# An antibody Fv against Denitrovibrio acylphosphatase

The target is acylphosphatase from Denitrovibrio, a small enzyme of a family that hydrolyses acyl phosphates. The site lies along the edge and face of its beta sheet and extends onto a neighbouring helix.

Target sequence: MNRLHAVVYGRVQGVGYRAVVQKRAATLGVCGYVRNMPDGTVEIVAEGTEQVLIDLIDIANEGSGWCSVEKIDVAYSAAEGNLEDFSIAY

Starting Fv: VH: QVQLQQSGPGLVKPSQTLSLTCGISGDSIKKFGHAWNWLRQSPSRGLEWLGRTFYIEQWRNDYAVSMKSRITINPDTSRNQFSLQLNSVTPEDTAVYYCARFTMTYIGGKLIYSGVWGRGTLVTVSS VL: QSVLTQPPSASGTPGQRVTISCSGSSSNIGGFSVNWYQQVPGKPPKLLIYYNGKRASGVSDRFSGSKSGTSASLAISGLQSEDEADYYCEAYDSSLSAEVFGGGTKLTVL

This is the structural model for those sequences.
Amino acid sequence: MNRLHAVVYGRVQGVGYRAVVQKRAATLGVCGYVRNMPDGTVEIVAEGTEQVLIDLIDIANEGSGWCSVEKIDVAYSAAEGNLEDFSIAY
Amino acid sequence: QVQLQQSGPGLVKPSQTLSLTCGISGDSIKKFGHAWNWLRQSPSRGLEWLGRTFYIEQWRNDYAVSMKSRITINPDTSRNQFSLQLNSVTPEDTAVYYCARFTMTYIGGKLIYSGVWGRGTLVTVSS
Amino acid sequence: QSVLTQPPSASGTPGQRVTISCSGSSSNIGGFSVNWYQQVPGKPPKLLIYYNGKRASGVSDRFSGSKSGTSASLAISGLQSEDEADYYCEAYDSSLSAEVFGGGTKLTVL
Repeated sequence: MNRLHAVVYGRVQGVGYRAVVQKRAATLGVCGYVRNMPDGTVEIVAEGTEQVLIDLIDIANEGSGWCSVEKIDVAYSAAEGNLEDFSIAY
Repeated sequence: QVQLQQSGPGLVKPSQTLSLTCGISGDSIKKFGHAWNWLRQSPSRGLEWLGRTFYIEQWRNDYAVSMKSRITINPDTSRNQFSLQLNSVTPEDTAVYYCARFTMTYIGGKLIYSGVWGRGTLVTVSS
Repeated sequence: QSVLTQPPSASGTPGQRVTISCSGSSSNIGGFSVNWYQQVPGKPPKLLIYYNGKRASGVSDRFSGSKSGTSASLAISGLQSEDEADYYCEAYDSSLSAEVFGGGTKLTVL
């Protein structure tokens, strides 16, 4: 079990990006959250198996038709076990 | 352009603590996605990753399992630098020590890895 | 022991093609990109290849990299005396949550 921290750059706020990511991530059974950051980026924090987190990155990179993902900076750490079902955070 | 500048003594006596510092210019130590690493290299062991520190909501550390009992890596945000402390050294800890920034980024669905290295510091552990 | 396995040495004569292998597992090379570093004596490692086969800035097109399954390979064509160096493979390992390196390959140009 690993913990993923991701920061998504691009046209990703105000375009339904978080809702698409949350809806698709819920089918993976991953714990964590997605939220807007003050600098215009979107943060994703998640815990899961290696493959589940790879699948989550694929979801985050695809976004939706109104989003434009330029890059996703990522960092991994040991799972902490303190995240709930994947949700939108504020 | 990011540059890493290492400092610290080149000679340490056995059983003492090895202490090194890495200063950062052209980047911020708190920047997301930037992990601040210490590595070392010796003829007998090759290149070894020792550990890293990085900021995600809070400061986090990862240490190589073999080093966990002896190593501390500390960030210093006010000086934009990070340090290595390795306790209870023996002559087997003689090596060139490097600090490095590693980043991982997905672009177009492809993972890109990048590293910026300091020049290295030879530390000799001897009586 | 290195997490990634490389031959400890390799050699060739000028003009030849040499390959250096790097063997890993599904938690590193199988799921993540491979970088290659060149190190000449007295200097820090220098990024040579990233993302399996992309050359870093200023790196000759004589260097190429590839990955298949859980293994990677660095190829040097048209071998030159200045290619004599140590070469390291590297990848992220998700099971260790850490960067992992090969043991290095000392390339000798005969």

All structures here are computer models, and effects on binding are predicted from them rather than measured. Numbering is sequential along each chain. Binder residues are marked VH or VL, and unmarked residues belong to the target.

At the start, CDR-H3 runs alongside a target strand, with backbone hydrogen bonds from VH Met104 to Val74 and from VH Tyr106 to Ile72. Between them, VH Thr105 rests against Lys71 and hydrogen-bonds to Asp73. On the sheet face, VH Phe32 covers His5, Ala6, Val7 and Asp73, while VH Ile56 also meets His5.

## CDR-H3 and CDR-L3

The binder bearing VH p.Met104Asn and VL p.Tyr92Trp is predicted to engage the target far less tightly than the starting design does. Besides its backbone bond to Val74, VH Met104 lies against Tyr76, whereas VL Tyr92 has no consistent partner. The mutant cannot be placed reliably on the target, so its contacts are unknown. A short, polar asparagine may be a poor substitute for methionine beside an aromatic ring, but the bulkier VL side chain could also be responsible. Neither mutation is kept.

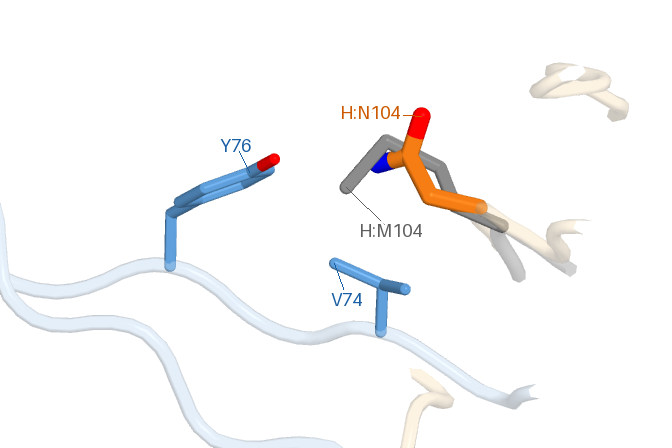
VH p.Met104Asn beside Val74 and Tyr76, with the old side chain in gray, the new one in orange and target residues in blue. Only one of the repeated predictions is pictured each time, with dashes for its possible hydrogen bonds; a bond that most other predictions lack is treated as absent in the text.

## CDR-H2 near His5, and CDR-L3

When you put VH p.Gln58Tyr into the binder, predicted affinity for the target rises. The glutamine has no lasting contact, while the tyrosine settles against His5. Elsewhere, VH Phe54 now meets Ala75, and VH Arg60 hydrogen-bonds to Ser77 and the backbone of Ala78. The ring plausibly offers the histidine a broad surface and helps seat the rest of CDR-H2. This becomes the best design so far.

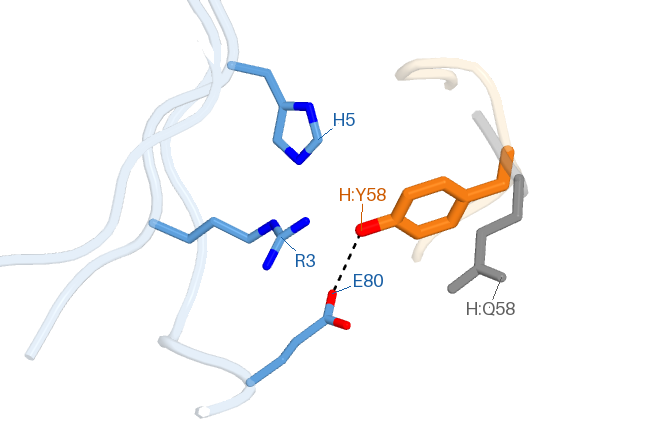
VH p.Gln58Tyr with target residues Arg3, His5 and Glu80.

Should the binder carry VH p.Tyr58Glu, its affinity is expected to fall sharply from that of the best design so far. The ring that lies on His5 is gone, and modelling finds no dependable arrangement for the complex. Both glutamine and glutamate trail tyrosine here, suggesting that aromatic surface matters, and a negative charge near Glu80 may add a penalty. VH Tyr58 stays.

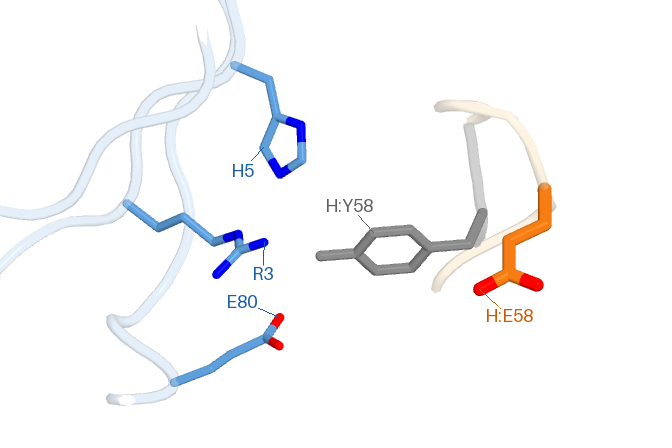
VH p.Tyr58Glu with target residues Arg3, His5 and Glu80.

VL p.Glu99Trp, when placed in the best design so far, favorably shifts predicted binding. In these models neither side chain at this CDR-L3 position holds a steady contact with the target, so contacts do not explain the gain. Exchanging a charge for a large ring might alter how the binder's own loops sit together. VL Trp99 is carried forward with VH Tyr58.

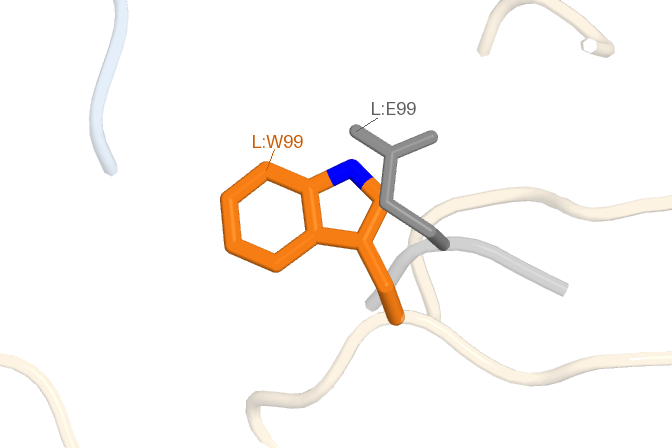
VL p.Glu99Trp, with no target residue near enough to be drawn.

## Along the edge strand

The binder bearing VH p.Arg60Phe and VH p.Gly109Tyr is predicted to engage the target much less tightly than the best design so far. VH Arg60 now forms a salt bridge with Glu80, although it also sits near the positive Arg3, and VH Gly109 grazes Asn61. The double mutant yields no trustworthy bound structure. Phenylalanine cannot keep the ion pair, and tyrosine may crowd a turn that suits glycine, but this design cannot separate the two effects. Both mutations are dropped.

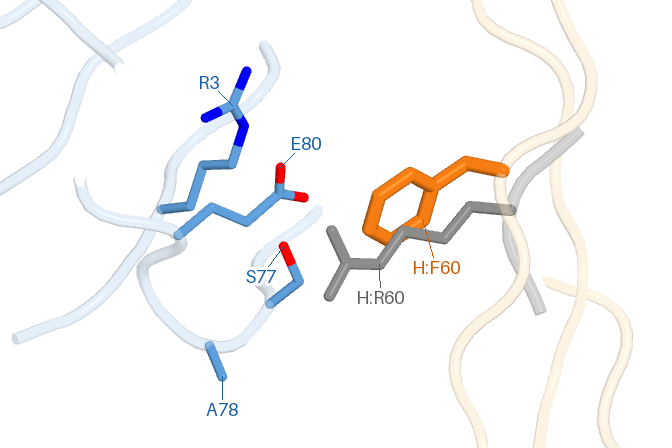
VH p.Arg60Phe with target residues Arg3, Ser77, Ala78 and Glu80.

When you put VH p.Arg52Val into the binder, computed affinity falls steeply. The arginine, in CDR-H2, hydrogen-bonds to the backbone of Tyr76. Valine is short, has no side-chain donor and makes no regular contact. VH Met104 gains packing against Val74, which apparently does not make up for the missing bond. VH Arg52 is retained.

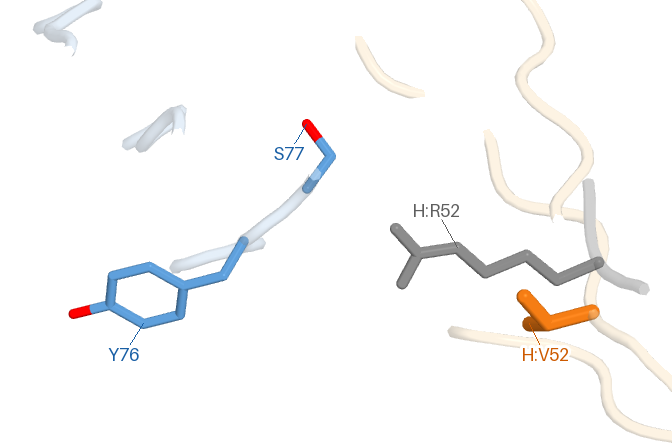
VH p.Arg52Val with target residues Tyr76 and Ser77.

Should the binder carry VH p.Tyr106Gly, its predicted affinity will drop a long way. The tyrosine lies against Ile57 and Val74, bridging helix and strand, while its backbone bonds to Ile72. With glycine, the binding mode is uncertain. Glycine could in principle make the same backbone bond, so the likely costs are lost hydrophobic cover and a floppier CDR-H3. The tyrosine stays.

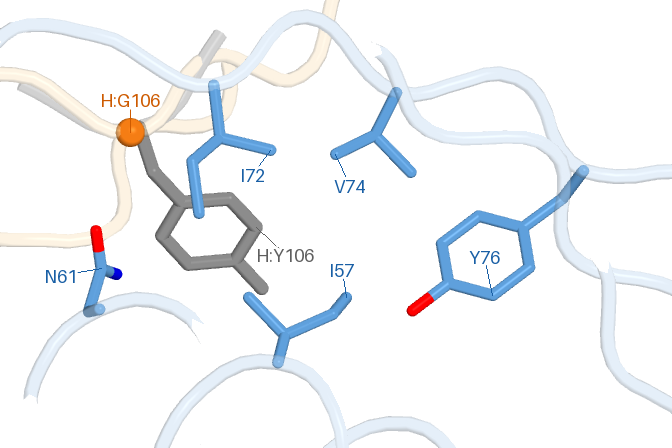
VH p.Tyr106Gly with target residues Ile57, Asn61, Ile72, Val74 and Tyr76.

## The helix flank and the end of the strand

VH p.Phe54Tyr and VL p.Tyr51Leu, when placed together in the best design so far, unfavorably shift modelled binding. VH Phe54 sits against Ala75, whereas its replacement only brushes Ser77. On the helix, VL Tyr51 hydrogen-bonds to Glu50 and leans on Ile54; leucine has no hydroxyl and hardly reaches either. CDR-H3 adjusts too: VH Met104 picks up packing on Val74, and VH Tyr106 trades Val74 for Asn61 and Ile72. Either mutation could account for the decline, and neither is adopted.

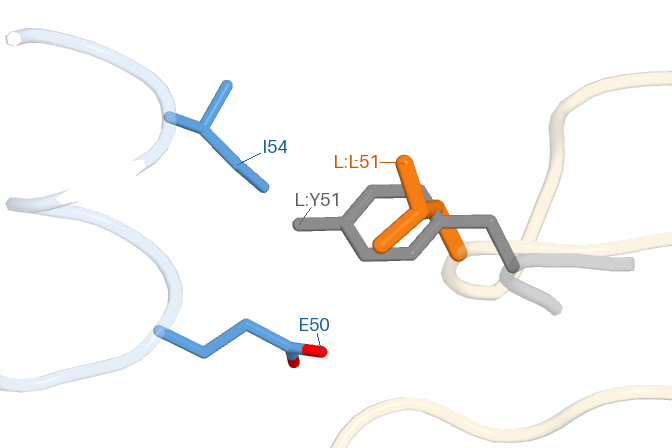
VL p.Tyr51Leu with target residues Glu50 and Ile54.

The binder bearing VH p.Arg60Ile is predicted to engage the target about as tightly as the best design so far. Isoleucine gives up the salt bridge to Glu80 and just skims Ser77, while VH Met104 gains packing on Val74. The like-charge encounter with Arg3 also disappears, which may offset part of the loss. The salt bridge therefore seems replaceable in at least this case, but with no gain, VH Arg60 remains.

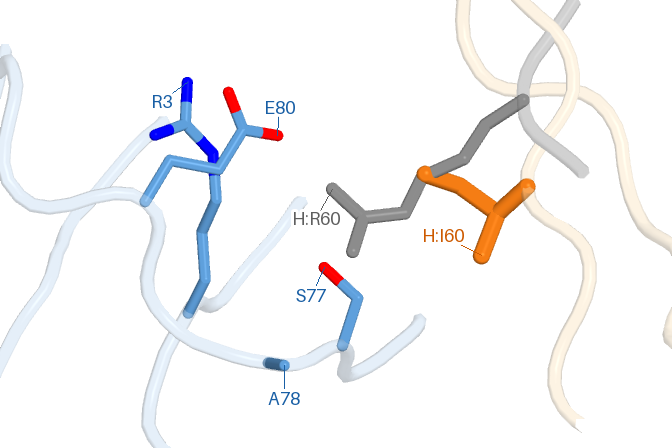
VH p.Arg60Ile with target residues Arg3, Ser77, Ala78 and Glu80.

## The VH loops across the sheet

When you put VH p.Gly33Gln into the binder, predicted affinity falls substantially. This CDR-H1 glycine makes only glancing contact with Val74 and Ala75. Glutamine reaches Asp73, but VH Phe54 loses its hold on Ala75. A side chain here probably takes up room that the loops need to approach the strand, so a new contact need not be a benefit. The glycine is kept.

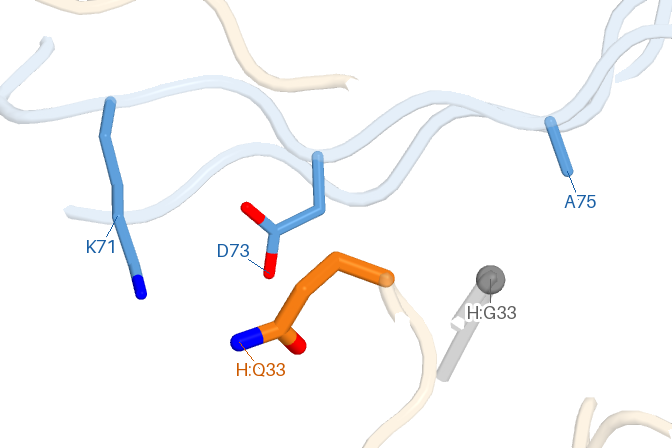
VH p.Gly33Gln with target residues Lys71, Asp73 and Ala75.

Should the binder carry VH p.Arg60Tyr, its affinity is expected to fall far below that of the best design so far. The tyrosine lies against His5, in place of arginine's pairing with Glu80 and proximity to Arg3. Loss of the salt bridge is an incomplete explanation, since isoleucine loses it too. The ring may instead intrude where VH Ile56 and VH Tyr58 approach His5. The mutation is set aside.

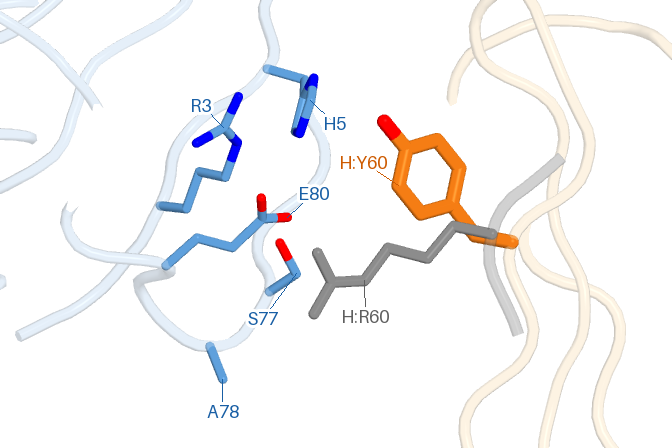
VH p.Arg60Tyr with target residues Arg3, His5, Ser77, Ala78 and Glu80.

VH p.Phe32Asp and VL p.Tyr51Glu, when placed in the best design so far, shift predicted binding strongly for the worse. The first removes the ring over His5, Ala6 and Val7, and the second removes the tyrosine that meets Glu50 and Ile54. No convincing complex emerges. Burying aspartate against the sheet would be costly, and glutamate could repel Glu50, though their shares of the loss are unknown. Both aromatic residues stay.

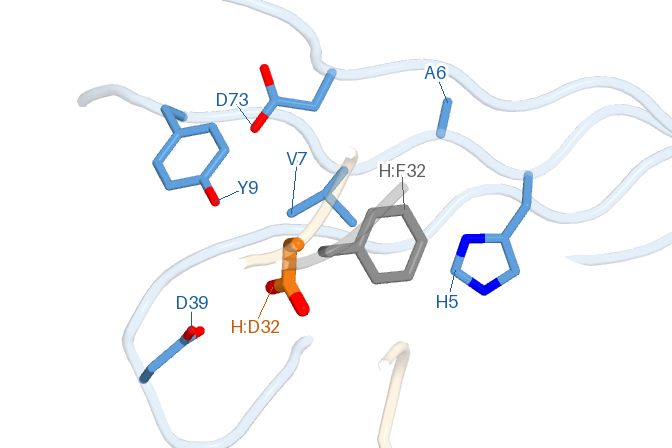
VH p.Phe32Asp with target residues including His5, Ala6, Val7 and Asp73.

The binder bearing VH p.Glu57Asp is computed to engage the target less tightly than the best design so far. The glutamate rests on Met37. Aspartate, one methylene shorter, instead forms a salt bridge with Arg35 and comes close to the negative Glu43. VH Tyr58 also gains a hydrogen bond to Glu80, and VH Met104 packs against Val74. Repulsion and the lost Met37 contact may outweigh these additions. VH Glu57 is retained.

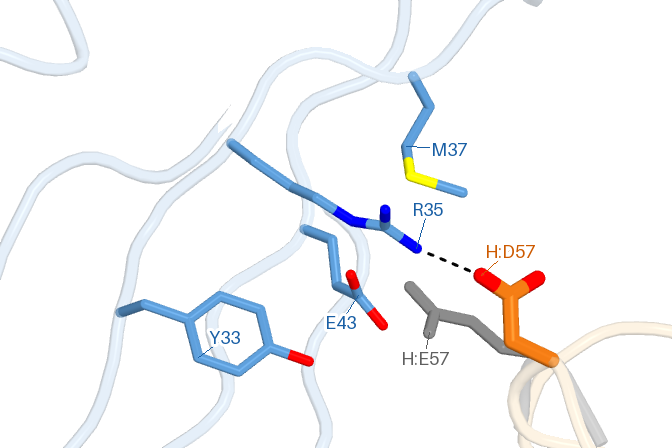
VH p.Glu57Asp with target residues Tyr33, Arg35, Met37 and Glu43.

When you put VH p.Arg60Thr into the binder, modelled affinity drops sharply. Threonine avoids Arg3 but loses Glu80 and finds no stable partner, while VH Met104 again adds packing on Val74. Isoleucine is also beta-branched and is tolerated, perhaps because it is larger and more hydrophobic, but the contacts do not really explain so wide a gap. The arginine stays.

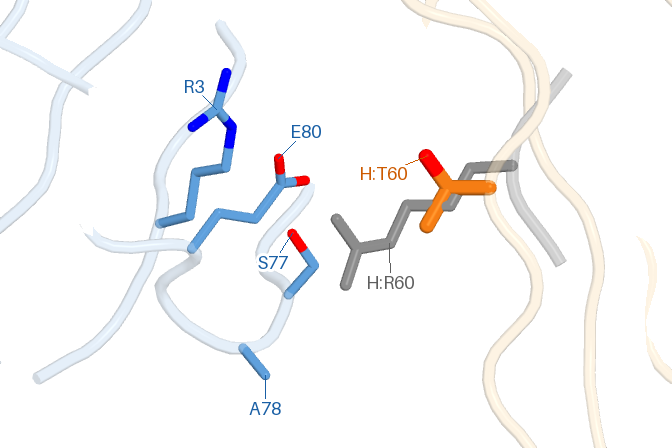
VH p.Arg60Thr with target residues Arg3, Ser77, Ala78 and Glu80.

Should the binder carry VH p.Phe32Lys, its predicted affinity will fall greatly. The phenyl ring spanning His5, Ala6 and Val7 gives way to a flexible, charged chain, and the Fv no longer adopts a well-defined position. Although Asp39 and Asp73 are nearby, this patch appears to prefer a flat, nonpolar group to a complementary charge. VH Phe32 is kept.

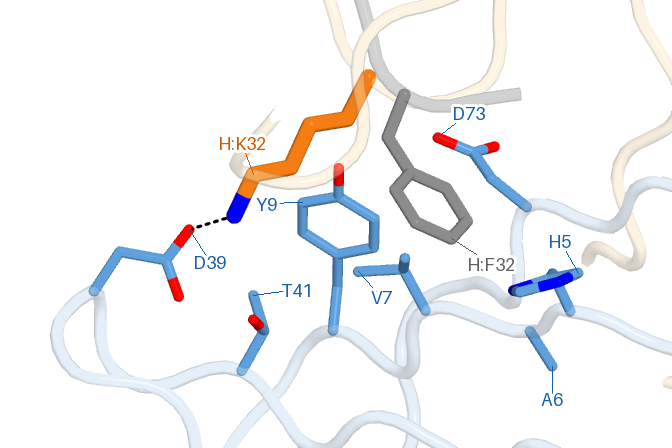
VH p.Phe32Lys with target residues including His5, Ala6, Val7, Asp39 and Asp73.

VH p.Phe54Ile and VH p.Gly108Arg, when placed in the best design so far, shift predicted binding strongly for the better. Isoleucine touches Ala75 more lightly than phenylalanine does. VH Gly108 has no consistent contact, whereas the arginine makes a backbone-to-backbone hydrogen bond with Glu70, lengthening the pairing between CDR-H3 and the strand. VH Tyr106 also gains Asn61, VH Ile107 meets Lys71, VL Phe32 reaches Met1, and VH Arg60 is no longer close to Arg3. Replacing glycine may steady CDR-H3, and a smaller residue at VH position 54 may let the Fv reseat, but neither mutation is tested alone. Both are kept.

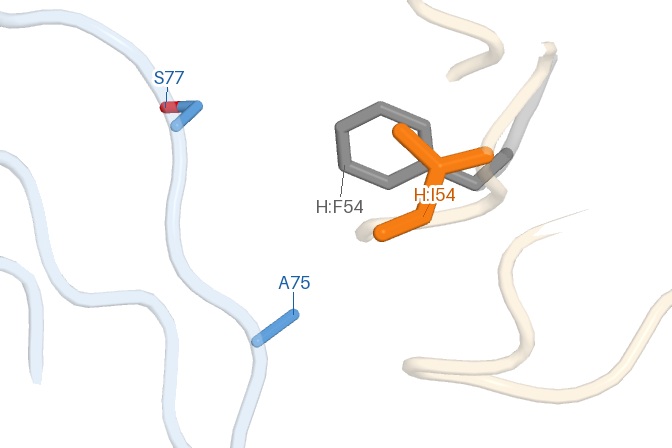
VH p.Phe54Ile with target residues Ala75 and Ser77.

## The whole interface

The best design overall carries VH p.Phe54Ile, VH p.Gln58Tyr, VH p.Gly108Arg and VL p.Glu99Trp, and is predicted to bind far better than the starting Fv.

Final Fv: VH: QVQLQQSGPGLVKPSQTLSLTCGISGDSIKKFGHAWNWLRQSPSRGLEWLGRTIYIEYWRNDYAVSMKSRITINPDTSRNQFSLQLNSVTPEDTAVYYCARFTMTYIRGKLIYSGVWGRGTLVTVSS VL: QSVLTQPPSASGTPGQRVTISCSGSSSNIGGFSVNWYQQVPGKPPKLLIYYNGKRASGVSDRFSGSKSGTSASLAISGLQSEDEADYYCEAYDSSLSAWVFGGGTKLTVL

Its interface is modelled with confidence. Met1 is now surrounded by VH Arg52, VL Phe32, VL Tyr92 and VL Trp99, giving the tryptophan a contact it lacks when first introduced. On the helix, VL Ser33 has a backbone hydrogen bond with Glu50, and VL Tyr51 lies against Ile54. VH Tyr58 is no longer among the steady contacts, so its role in this complex is less clear.

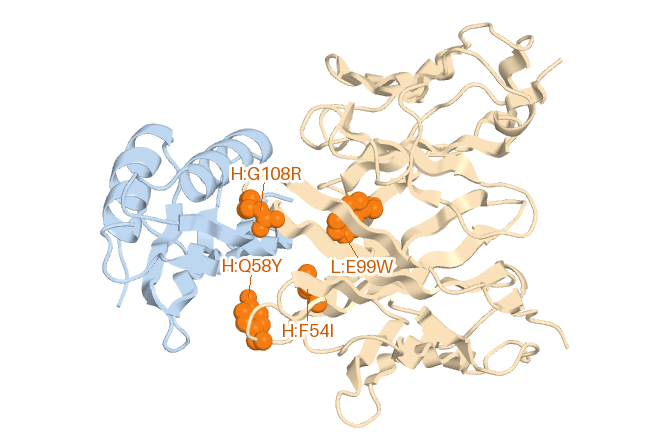
The final complex, with the target in pale blue, the binder in pale orange and the side chains that differ from the start as orange spheres.

The predictions favor a CDR-H3 whose backbone pairs with Val74, Ile72 and Glu70, with methionine at VH 104 against Tyr76 and an aromatic ring at VH 106 over Ile57 and Val74. They also favor a nonpolar ring at VH 32, a long hydrogen-bond donor at VH 52, glutamate over aspartate at VH 57, tyrosine at VH 58 and tryptophan at VL 99. VH Ile54 and VH Arg108 are supported as a pair, and the evidence for VH Met104 and VL Tyr51 likewise comes from double mutations. At VH 60, arginine and isoleucine serve about equally, while tyrosine and threonine fare much worse. The models argue against adding bulk at VH Gly33, stripping the side chain from VH Tyr106, or putting charges in place of the rings near His5.